# Substitutions in a nanobody designed against a hemerythrin domain-containing protein

The target was a hemerythrin domain-containing protein from an unclassified Devosia, possibly a single domain of it.

Target sequence: MVTAATRRRDTMVVHIDESALRRLLAGHDEQLALCDILEQIADGLPKDVDTALCHKTADRLYSVMQLATANERAILGATLTEMGAVRHLDLGRTARRLLRESEEDFSHAEELQDALSTVGSERPAVGTDALGYMLRGFFEARKRRIALEREMVMALLASAA

Starting nanobody, numbered sequentially along the chain: QVQLQESGGGLVEAGGSLRLSCLGSGLFIIIVKAGWFRQAPGKEREFVASISRYFEYTNYADSVKGRFTISRDNAKNTVYLQMSSLKPEDTAVYYCAGRDLLDGDVWGQGTQVTVSS

Structure prediction before any mutation:
């Protein structure tokens, strides 16, 4: 059995990239703010379509999720894999799954951006019902992912103490 | 556009307490991170405290730790700075600042706090 990296009594110590962990956690407030705006849009459908809000939100959605994906990649790559290996845990498979899910979430964000940016045009990318499904699916999934990420960081920090 | 308005400044004796408020207004306002800065005469504006919207992570300048408390009430779009054990060196114009998700960085006009000895 291998002791936790920061609690090991031998010379092997695993360095936790604290700045990457802080960036991941710091990004969650912005992502939750985005989720709240998406919910406001969804709650107004189909009757109260605010085209300007949709367009402005579409632009911010892309940038928020681009940063979120970058931060998730930074943690899920080397950091999670190295921590698992030291603790005799196979976290490489878990990291690959979570990275795949991050890429899928970013693809869904791109689709939602297109849908929001075409609200009010002559040829919207989707109808109002489909937009509502996309909005709710996205922000519900994002909230669950944030909760997982926060629990994962807490577990990693606890095992390193 | 998001606007911030401070209130609660004034004159107070050293050792006293004062509570500043910062009210956010504007359509679809979500201030992701809010804070207070201050500027004493002849000095550069300095950070005092900040708080994030959802997880309420707080940060304080070393000079105010243990004496000042930042808090927020998101239902009222308001951020507070409770100042205690005030010192003459806390005399400054206090500015509320926030980062709105859609509109970026916004600043209030400032409120004067004067601590007499």
């Amino acid at each position: 059995m291998v002791t936790a990296a920061t609690r090991r009594r031998d010379t092997m110590v695993v360095h936790i990239d604290e700045s990457a962990l802080r960036r991941l956690l710091a990004g969650h407030d912005e992502q939750l703010a985005l989720c709240d705006i998406l919910e406001q849009i969804a709650d107004g459908l189909p009757k109260d379509v605010d085209t300007a809000l949709c367009h402005k939100t579409a632009d911010r959605l892309y940038s928020v999720m681009q940063l979120a994906t970058a931060n998730e990649r930074a943690i899920l790559g080397a950091t999670l894999t190295e921590m698992g290996a030291v603790r005799h845990l196979d976290l490489g498979r878990t990291a690959r799954r979570l990275l795949r899910e991050s890429e899928e979430d970013f693809s869904h964000a791109e689709e939602l951006q297109d849908a929001l940016s075409t609200v009010g045009s002559e040829r919207p990318a989707v109808g109002t019902d489909a937009l509502g499904y996309m909005l709710r699916g996205f922000f519900e999934a994002r909230k669950r992912r944030i909760a997982l990420e926060r629990e994962m960081v807490m577990a990693l920090l606890a095992s390193a103490a | 556009q998001v606007q911030l308005q401070e209130s609660g400044g004034g004159l107070v004796e050293a050792g006293g307490s004062l509570r500043l408020s910062c009210l956010g207004s504007g359509l679809f306002i979500i201030i992701v991170k809010a804070g207070w800065f201050r500027q004493a005469p002849g000095k550069e504006r300095e950070f005092v405290a900040s708080i994030s919207r959802y997880f309420e992570y707080t940060n304080y300048a070393d000079s105010v730790k243990g004496r000042f408390t930042i808090s927020r009430d998101n239902a009222k779009n308001t951020v507070y700075l409770q100042m205690s054990s005030l010192k003459p060196e806390d005399t400054a114009v206090y500015y509320c600042a926030g980062r709105d998700l859609l509109d970026g960085d916004v600043w209030g006009q400032g409120t004067q706090v004067t601590v007499s000895s």

All structures and binding effects described here were computed rather than measured, and may be mistaken.

## 1. I30G

Under I30G, the predicted affinity of the binder moved upward. In CDR1, I30 had rested against target A33, D36 and I37, whereas glycine only grazed A33 and I37. Its neighbours took over: binder L27 met target I37, and binder I29 met D36 and I37. The binder gave up the contact of F28 with target L53 and the hydrogen bonds from S52 and R53 to target D29. A small, flexible residue probably let the loop settle more comfortably on the helix. This variant became the current lead.

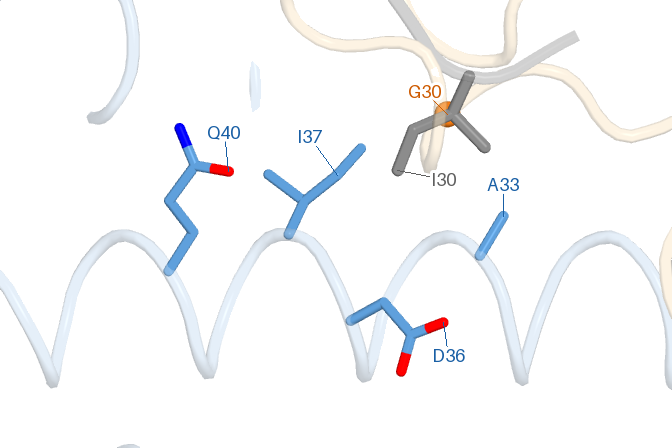
I30G beside target A33, D36, I37 and Q40, with the old side chain in gray, the new one in orange and target residues in blue. The close-ups each come from a single predicted structure, whose polar contacts are dashed; some don't hold up in repeat predictions, and the text doesn't count them.

## 2. F55S

The lead was changed by F55S, and what followed for predicted binding was impairment. The F55 ring in CDR2 had lain against target H28, D29, L32 and R150, but serine kept no stable contact. Binder Y54 also lost its packing against target D29 and A33. Binder R53 gained a contact with A33 and a salt bridge to target D36, which apparently could not replace the surface that the ring had covered. The substitution was discarded.

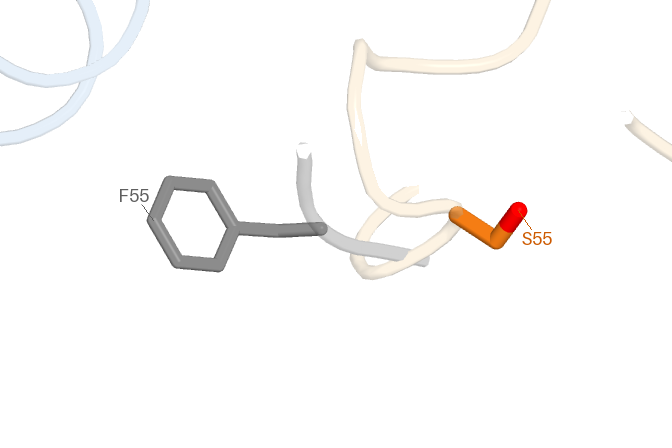
F55S, with the old binder superposed on the new pose and no target residue near enough to be drawn.

## 3. L102V

Edited by L102V, the binder was expected to bind the target less strongly. In CDR3, L102 had spanned target I37, K56 and R60, while valine reached only K56. Binder L101 lost its packing against R60 as well, although binder L27 picked up target L53. Valine was probably too short to span this site, and the lead kept its leucine.

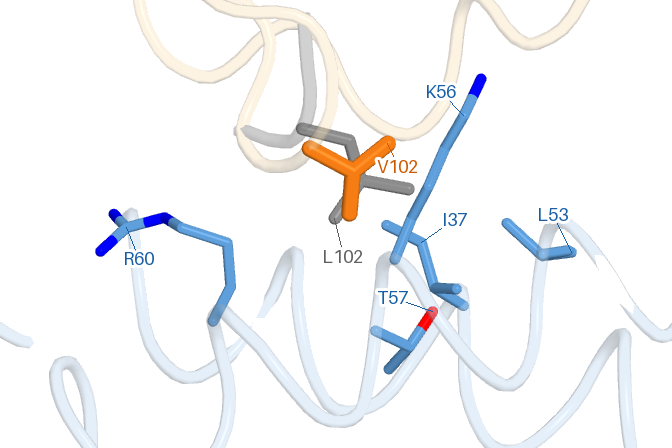
L102V among target I37, L53, K56, T57 and R60.

## 4. D103E

As far as modelled binding went, D103E was roughly neutral. Aspartate and glutamate at this CDR3 position both formed a salt bridge with target K56. The flexible lysine could presumably accommodate either length of acid. The lead stayed as it was.

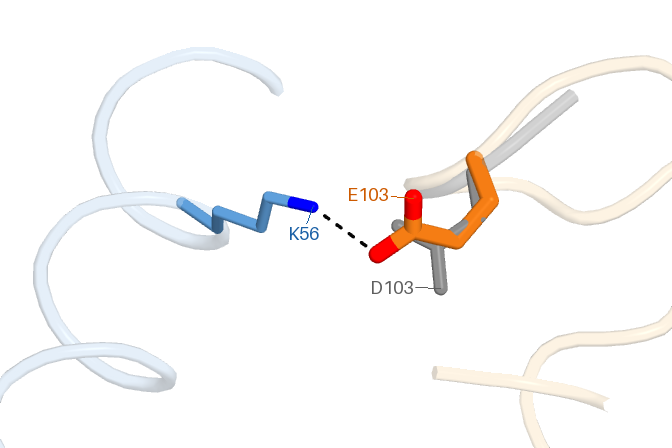
D103E next to target K56.

## 5. R53Y

For R53Y, the predicted shift in binding had no clear direction. R53 in CDR2 had made no lasting contact in the current lead, and tyrosine merely brushed target D29. Elsewhere, binder L27 slipped off target I37. Neither side chain appeared to contribute much here, and arginine was retained.

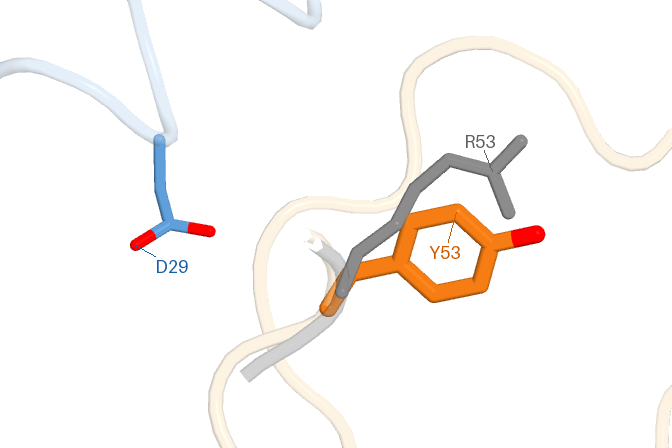
R53Y near target D29.

## 6. G30R, S52F and L101F

Under G30R, S52F and L101F together, computed affinity moved downward. In CDR3, F101 kept the leucine's contacts with target E30, A33, L34 and R60 and extended to I37 and V64. In CDR2, F52 pressed against target D29, which serine had only skimmed. In CDR1, however, R30 hardly reached target I37, binder L27 and I29 both left that residue, and binder V32 left target E30. Disruption of CDR1 may have outweighed the added aromatic packing, but the effects could not be separated. None of the three was kept.

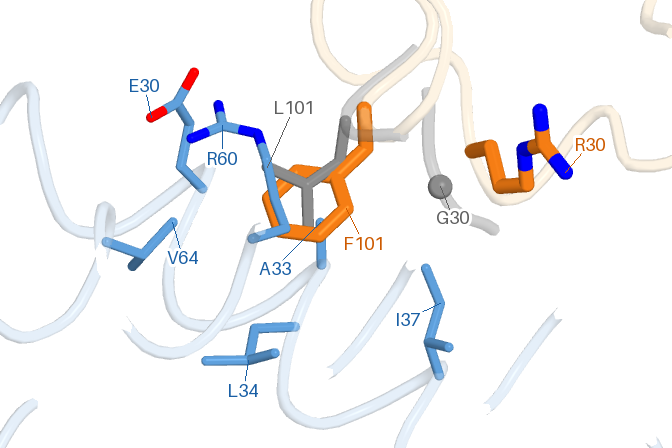
L101F and G30R with target E30, A33, L34, I37, R60 and V64.

## 7. F55Y

The lead was changed by F55Y, with essentially no net effect on predicted binding. Tyrosine stayed against target H28 and R150, exchanged D29 and L32 for target L25, and formed a hydrogen bond to H28. Binder R53 gained a salt bridge with target D36, while binder Y57 lost its hydrogen bond to R150. Set beside the serine result, this suggested that the ring mattered and the hydroxyl offered no net advantage. Phenylalanine remained.

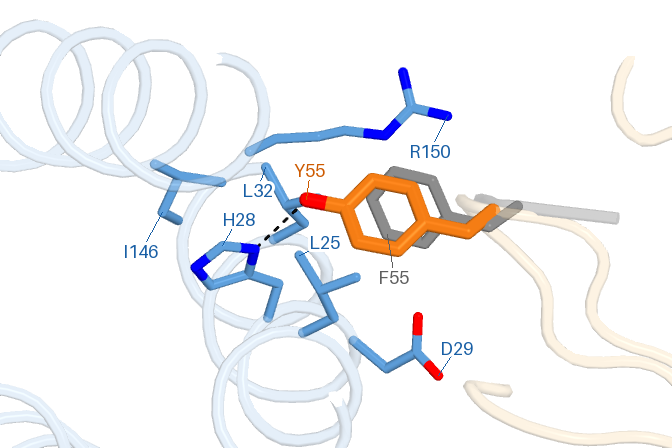
F55Y with target L25, H28, D29, L32, I146 and R150.

## 8. G30N

With G30N, the binder was predicted to bind less strongly. Asparagine settled against target I37, while binder L27 and I29 lost their hold on it. Binder S52, R53 and F55 gained hydrogen bonds to target D29, although F55 no longer packed against it. This resembled the starting arrangement and supported the inference that a side chain at position 30 competed with its neighbours for I37. Glycine was kept.

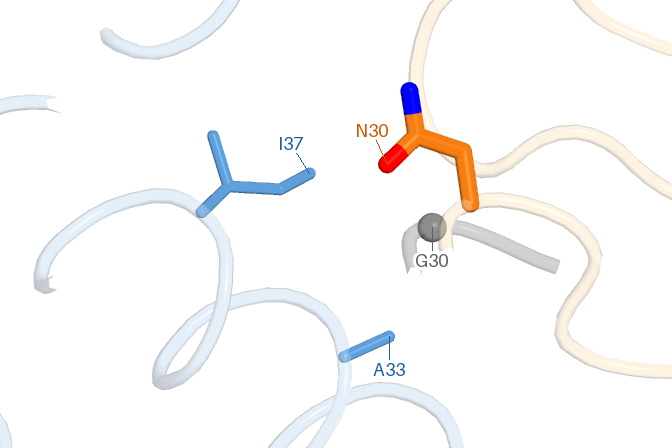
G30N beside target A33 and I37.

## 9. L101E

For predicted binding, L101E was severely detrimental. L101 had nestled among target E30, A33, L34 and R60, with a backbone hydrogen bond to R60. The glutamate variant could not be placed on the target with confidence, so its contacts were unknown. Burying a carboxylate against nonpolar residues and near the acidic E30 would plausibly be costly, even with R60 close by. The lead was unchanged.

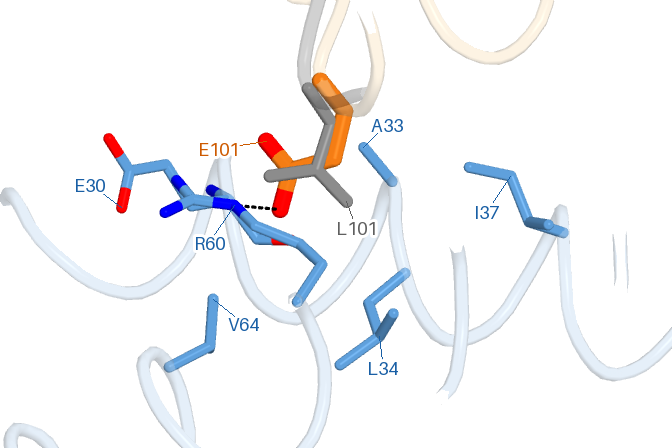
L101E with target E30, A33, L34, I37, R60 and V64.

## 10. K33S, S52R and L102F

For K33S, S52R and L102F combined, the direction of predicted binding was upward. R52 formed a salt bridge with target D29, though it also approached the like charge of target R150. F102 preserved the leucine's contacts with target I37, K56 and R60 and added T57. Binder position 33, in CDR1, had no stable contact as either lysine or serine.

Binder V32 lost target E30, and binder D103 lost its salt bridge to K56. The new charge pair and the larger hydrophobic side chain were both plausible sources of the gain, but no substitution was tested alone. All three were carried forward in the current lead.

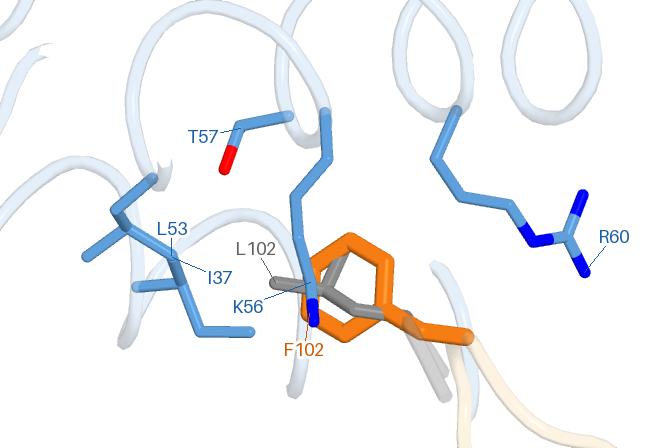
L102F among target I37, L53, K56, T57 and R60.

## 11. G104R

Under G104R, modelled affinity fell. The CDR3 glycine had made no stable contact, and arginine brought a positive charge close to target K56. Binder L27 lost target I37, and binder Y54 lost its hydrogen bond to the backbone of target A33. Binder I29 reached target Q40, and binder R52 gained contacts with target A26 and D29, but repulsion from K56 probably counted for more. The substitution was dropped.

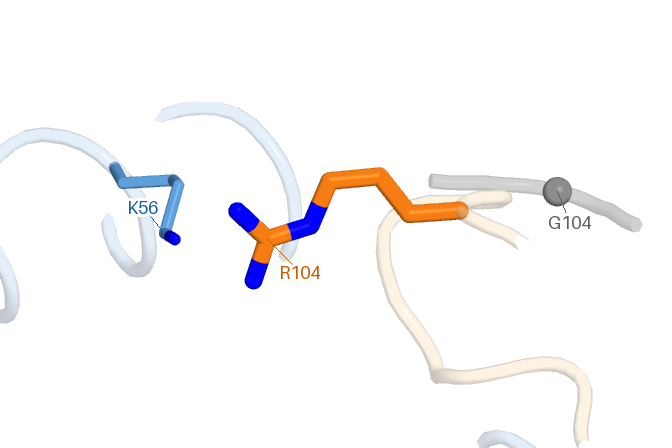
G104R near target K56.

## 12. V32L

The current lead was changed by V32L, and little or nothing followed for predicted binding. In CDR1, valine had rested on target D29, and leucine rested on the adjacent E30 instead. One contact seemed to substitute for the other, and valine was retained.

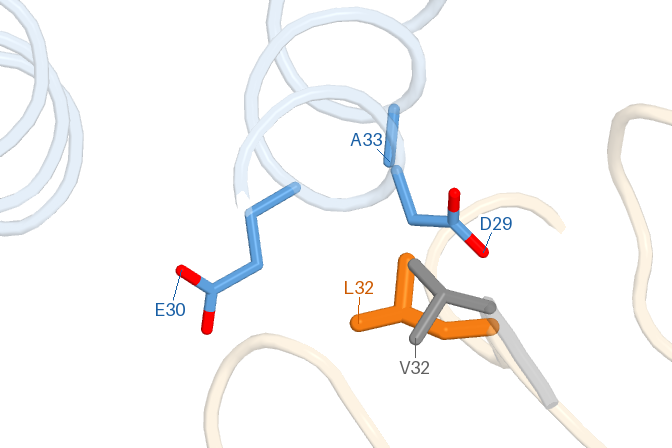
V32L with target D29, E30 and A33.

## 13. F55S

When F55S was applied to the current lead, the binder was again expected to bind less strongly. The ring's packing against target H28, L32 and R150 gave way to glancing contacts with D29 and R150. Binder Y54 lost its hydrogen bond to the backbone of target A33, while binder F102 gained target L53. The same outcome in two backgrounds strengthened the case for a large side chain here, and F55 stayed.

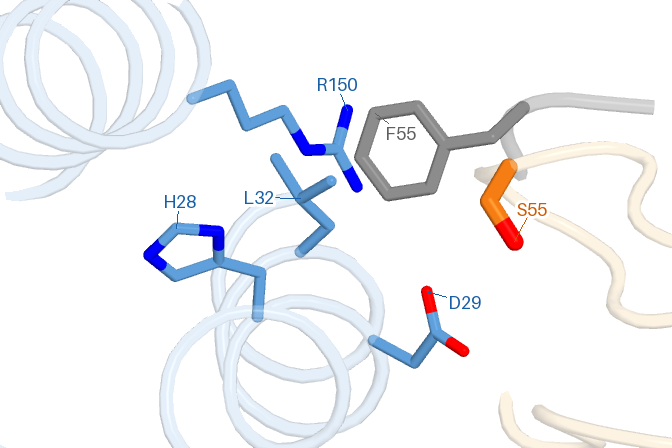
F55S with target H28, D29, L32 and R150.

## 14. Y54R, F55S and L101F

As far as computed binding went, the combination of Y54R, F55S and L101F was detrimental. Y54 in CDR2 had packed against target L32 and A33 and formed hydrogen bonds to their backbone and to D36. Arginine kept only L32 and sat near the positive target R150, while S55 made no lasting contact. F101 again reached target I37 and V64 but lost A33. Binder V32, R52 and R53 added packing against target E30, D29 and L32, respectively. Because F55S had been unfavorable alone, the effects of the other two remained uncertain. The set was discarded.

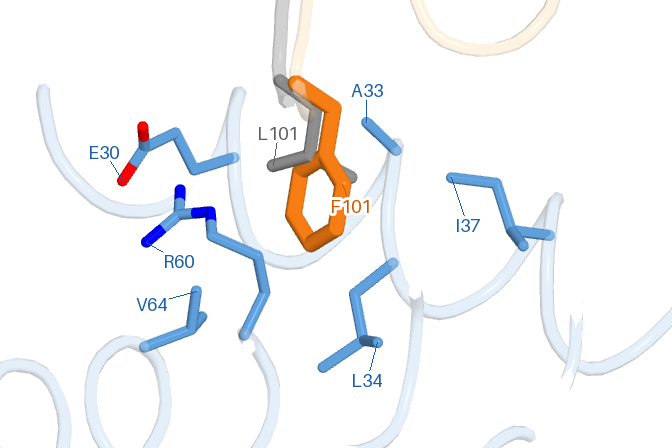
L101F with target E30, A33, L34, I37, R60 and V64.

## 15. L27W, I29R and F55Y

Taken together, L27W, I29R and F55Y shifted predicted binding downward. W27 left target I37 for A52, L53 and K56, with a hydrogen bond to target D50. R29 kept target D36 but exchanged I37 for Q40, and Y55 held target L32 and R150 without H28. Binder F102 gained L53, and binder D103 regained its salt bridge to K56. Since F55Y had been about neutral in an earlier lead, the withdrawal of CDR1 from I37 was a likely, though unproven, cause. The lead did not change.

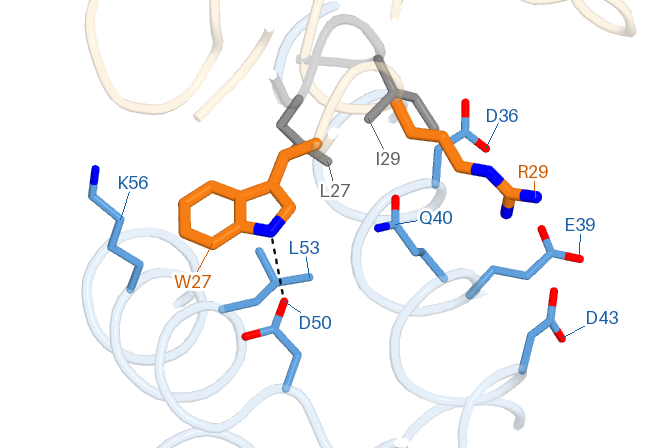
I29R and L27W with target D36, E39, Q40, D43, D50, L53 and K56.

## 16. D105L

Under D105L, predicted affinity scarcely moved. Neither aspartate nor leucine at this CDR3 position made a stable contact with the target, which probably explained the tolerance for so different a side chain. The substitution was not adopted.

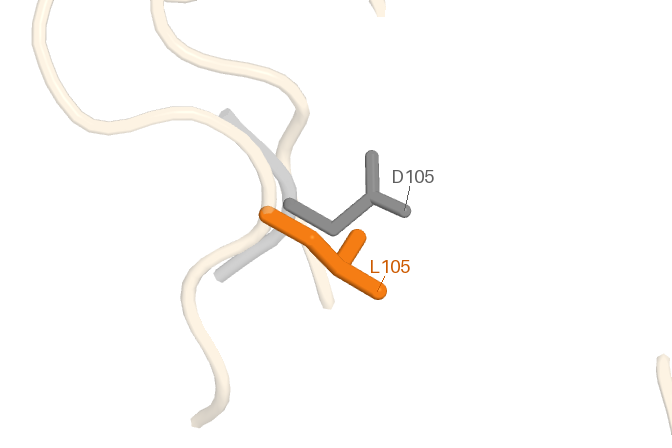
D105L, with no target residue close enough to be drawn.

## The resulting design and the preferences of the target

The best design was the lead from round 10, carrying I30G, K33S, S52R and L102F. It was predicted to bind far better than the starting nanobody, and its interface was modelled with confidence.

Final sequence: QVQLQESGGGLVEAGGSLRLSCLGSGLFIGIVSAGWFRQAPGKEREFVASIRRYFEYTNYADSVKGRFTISRDNAKNTVYLQMSSLKPEDTAVYYCAGRDLFDGDVWGQGTQVTVSS

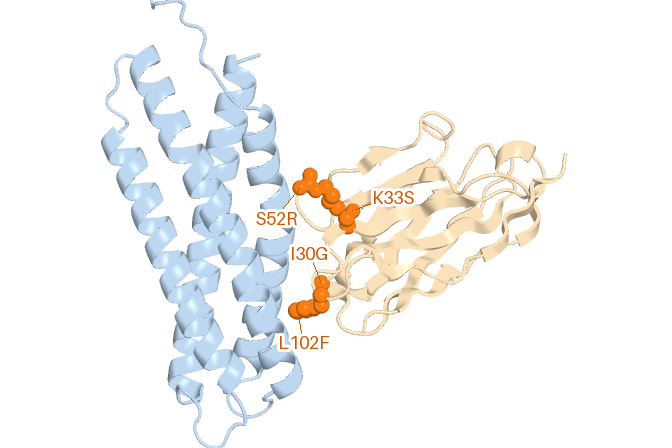
The whole final complex, with the target in pale blue, the binder in pale orange and the side chains that differ from the start as orange spheres.

The predictions favored hydrophobic coverage of the target's helical surface. In CDR3, this meant leucine at binder position 101, against target A33 and L34, and a large nonpolar residue at 102, spanning target I37, K56 and R60. In CDR1, glycine at 30 appeared to let L27 and I29 reach target I37. In CDR2, an aromatic ring at 55 suited the patch around target H28, L32 and R150.

Polar contacts complemented this packing in the final model, although their separate contributions were not established. Binder R52 paired with target D29, binder R53 and Y54 engaged target D36, and binder Y57 formed a hydrogen bond to target R150. Binder positions 32, 53, 103 and 105 tolerated the replacements tried.

The predictions weighed against shrinking binder positions 55 or 102, restoring a side chain at 30, or placing a positive charge at 104 beside target K56. Most strongly, they disfavored an acid in the nonpolar site occupied by binder L101.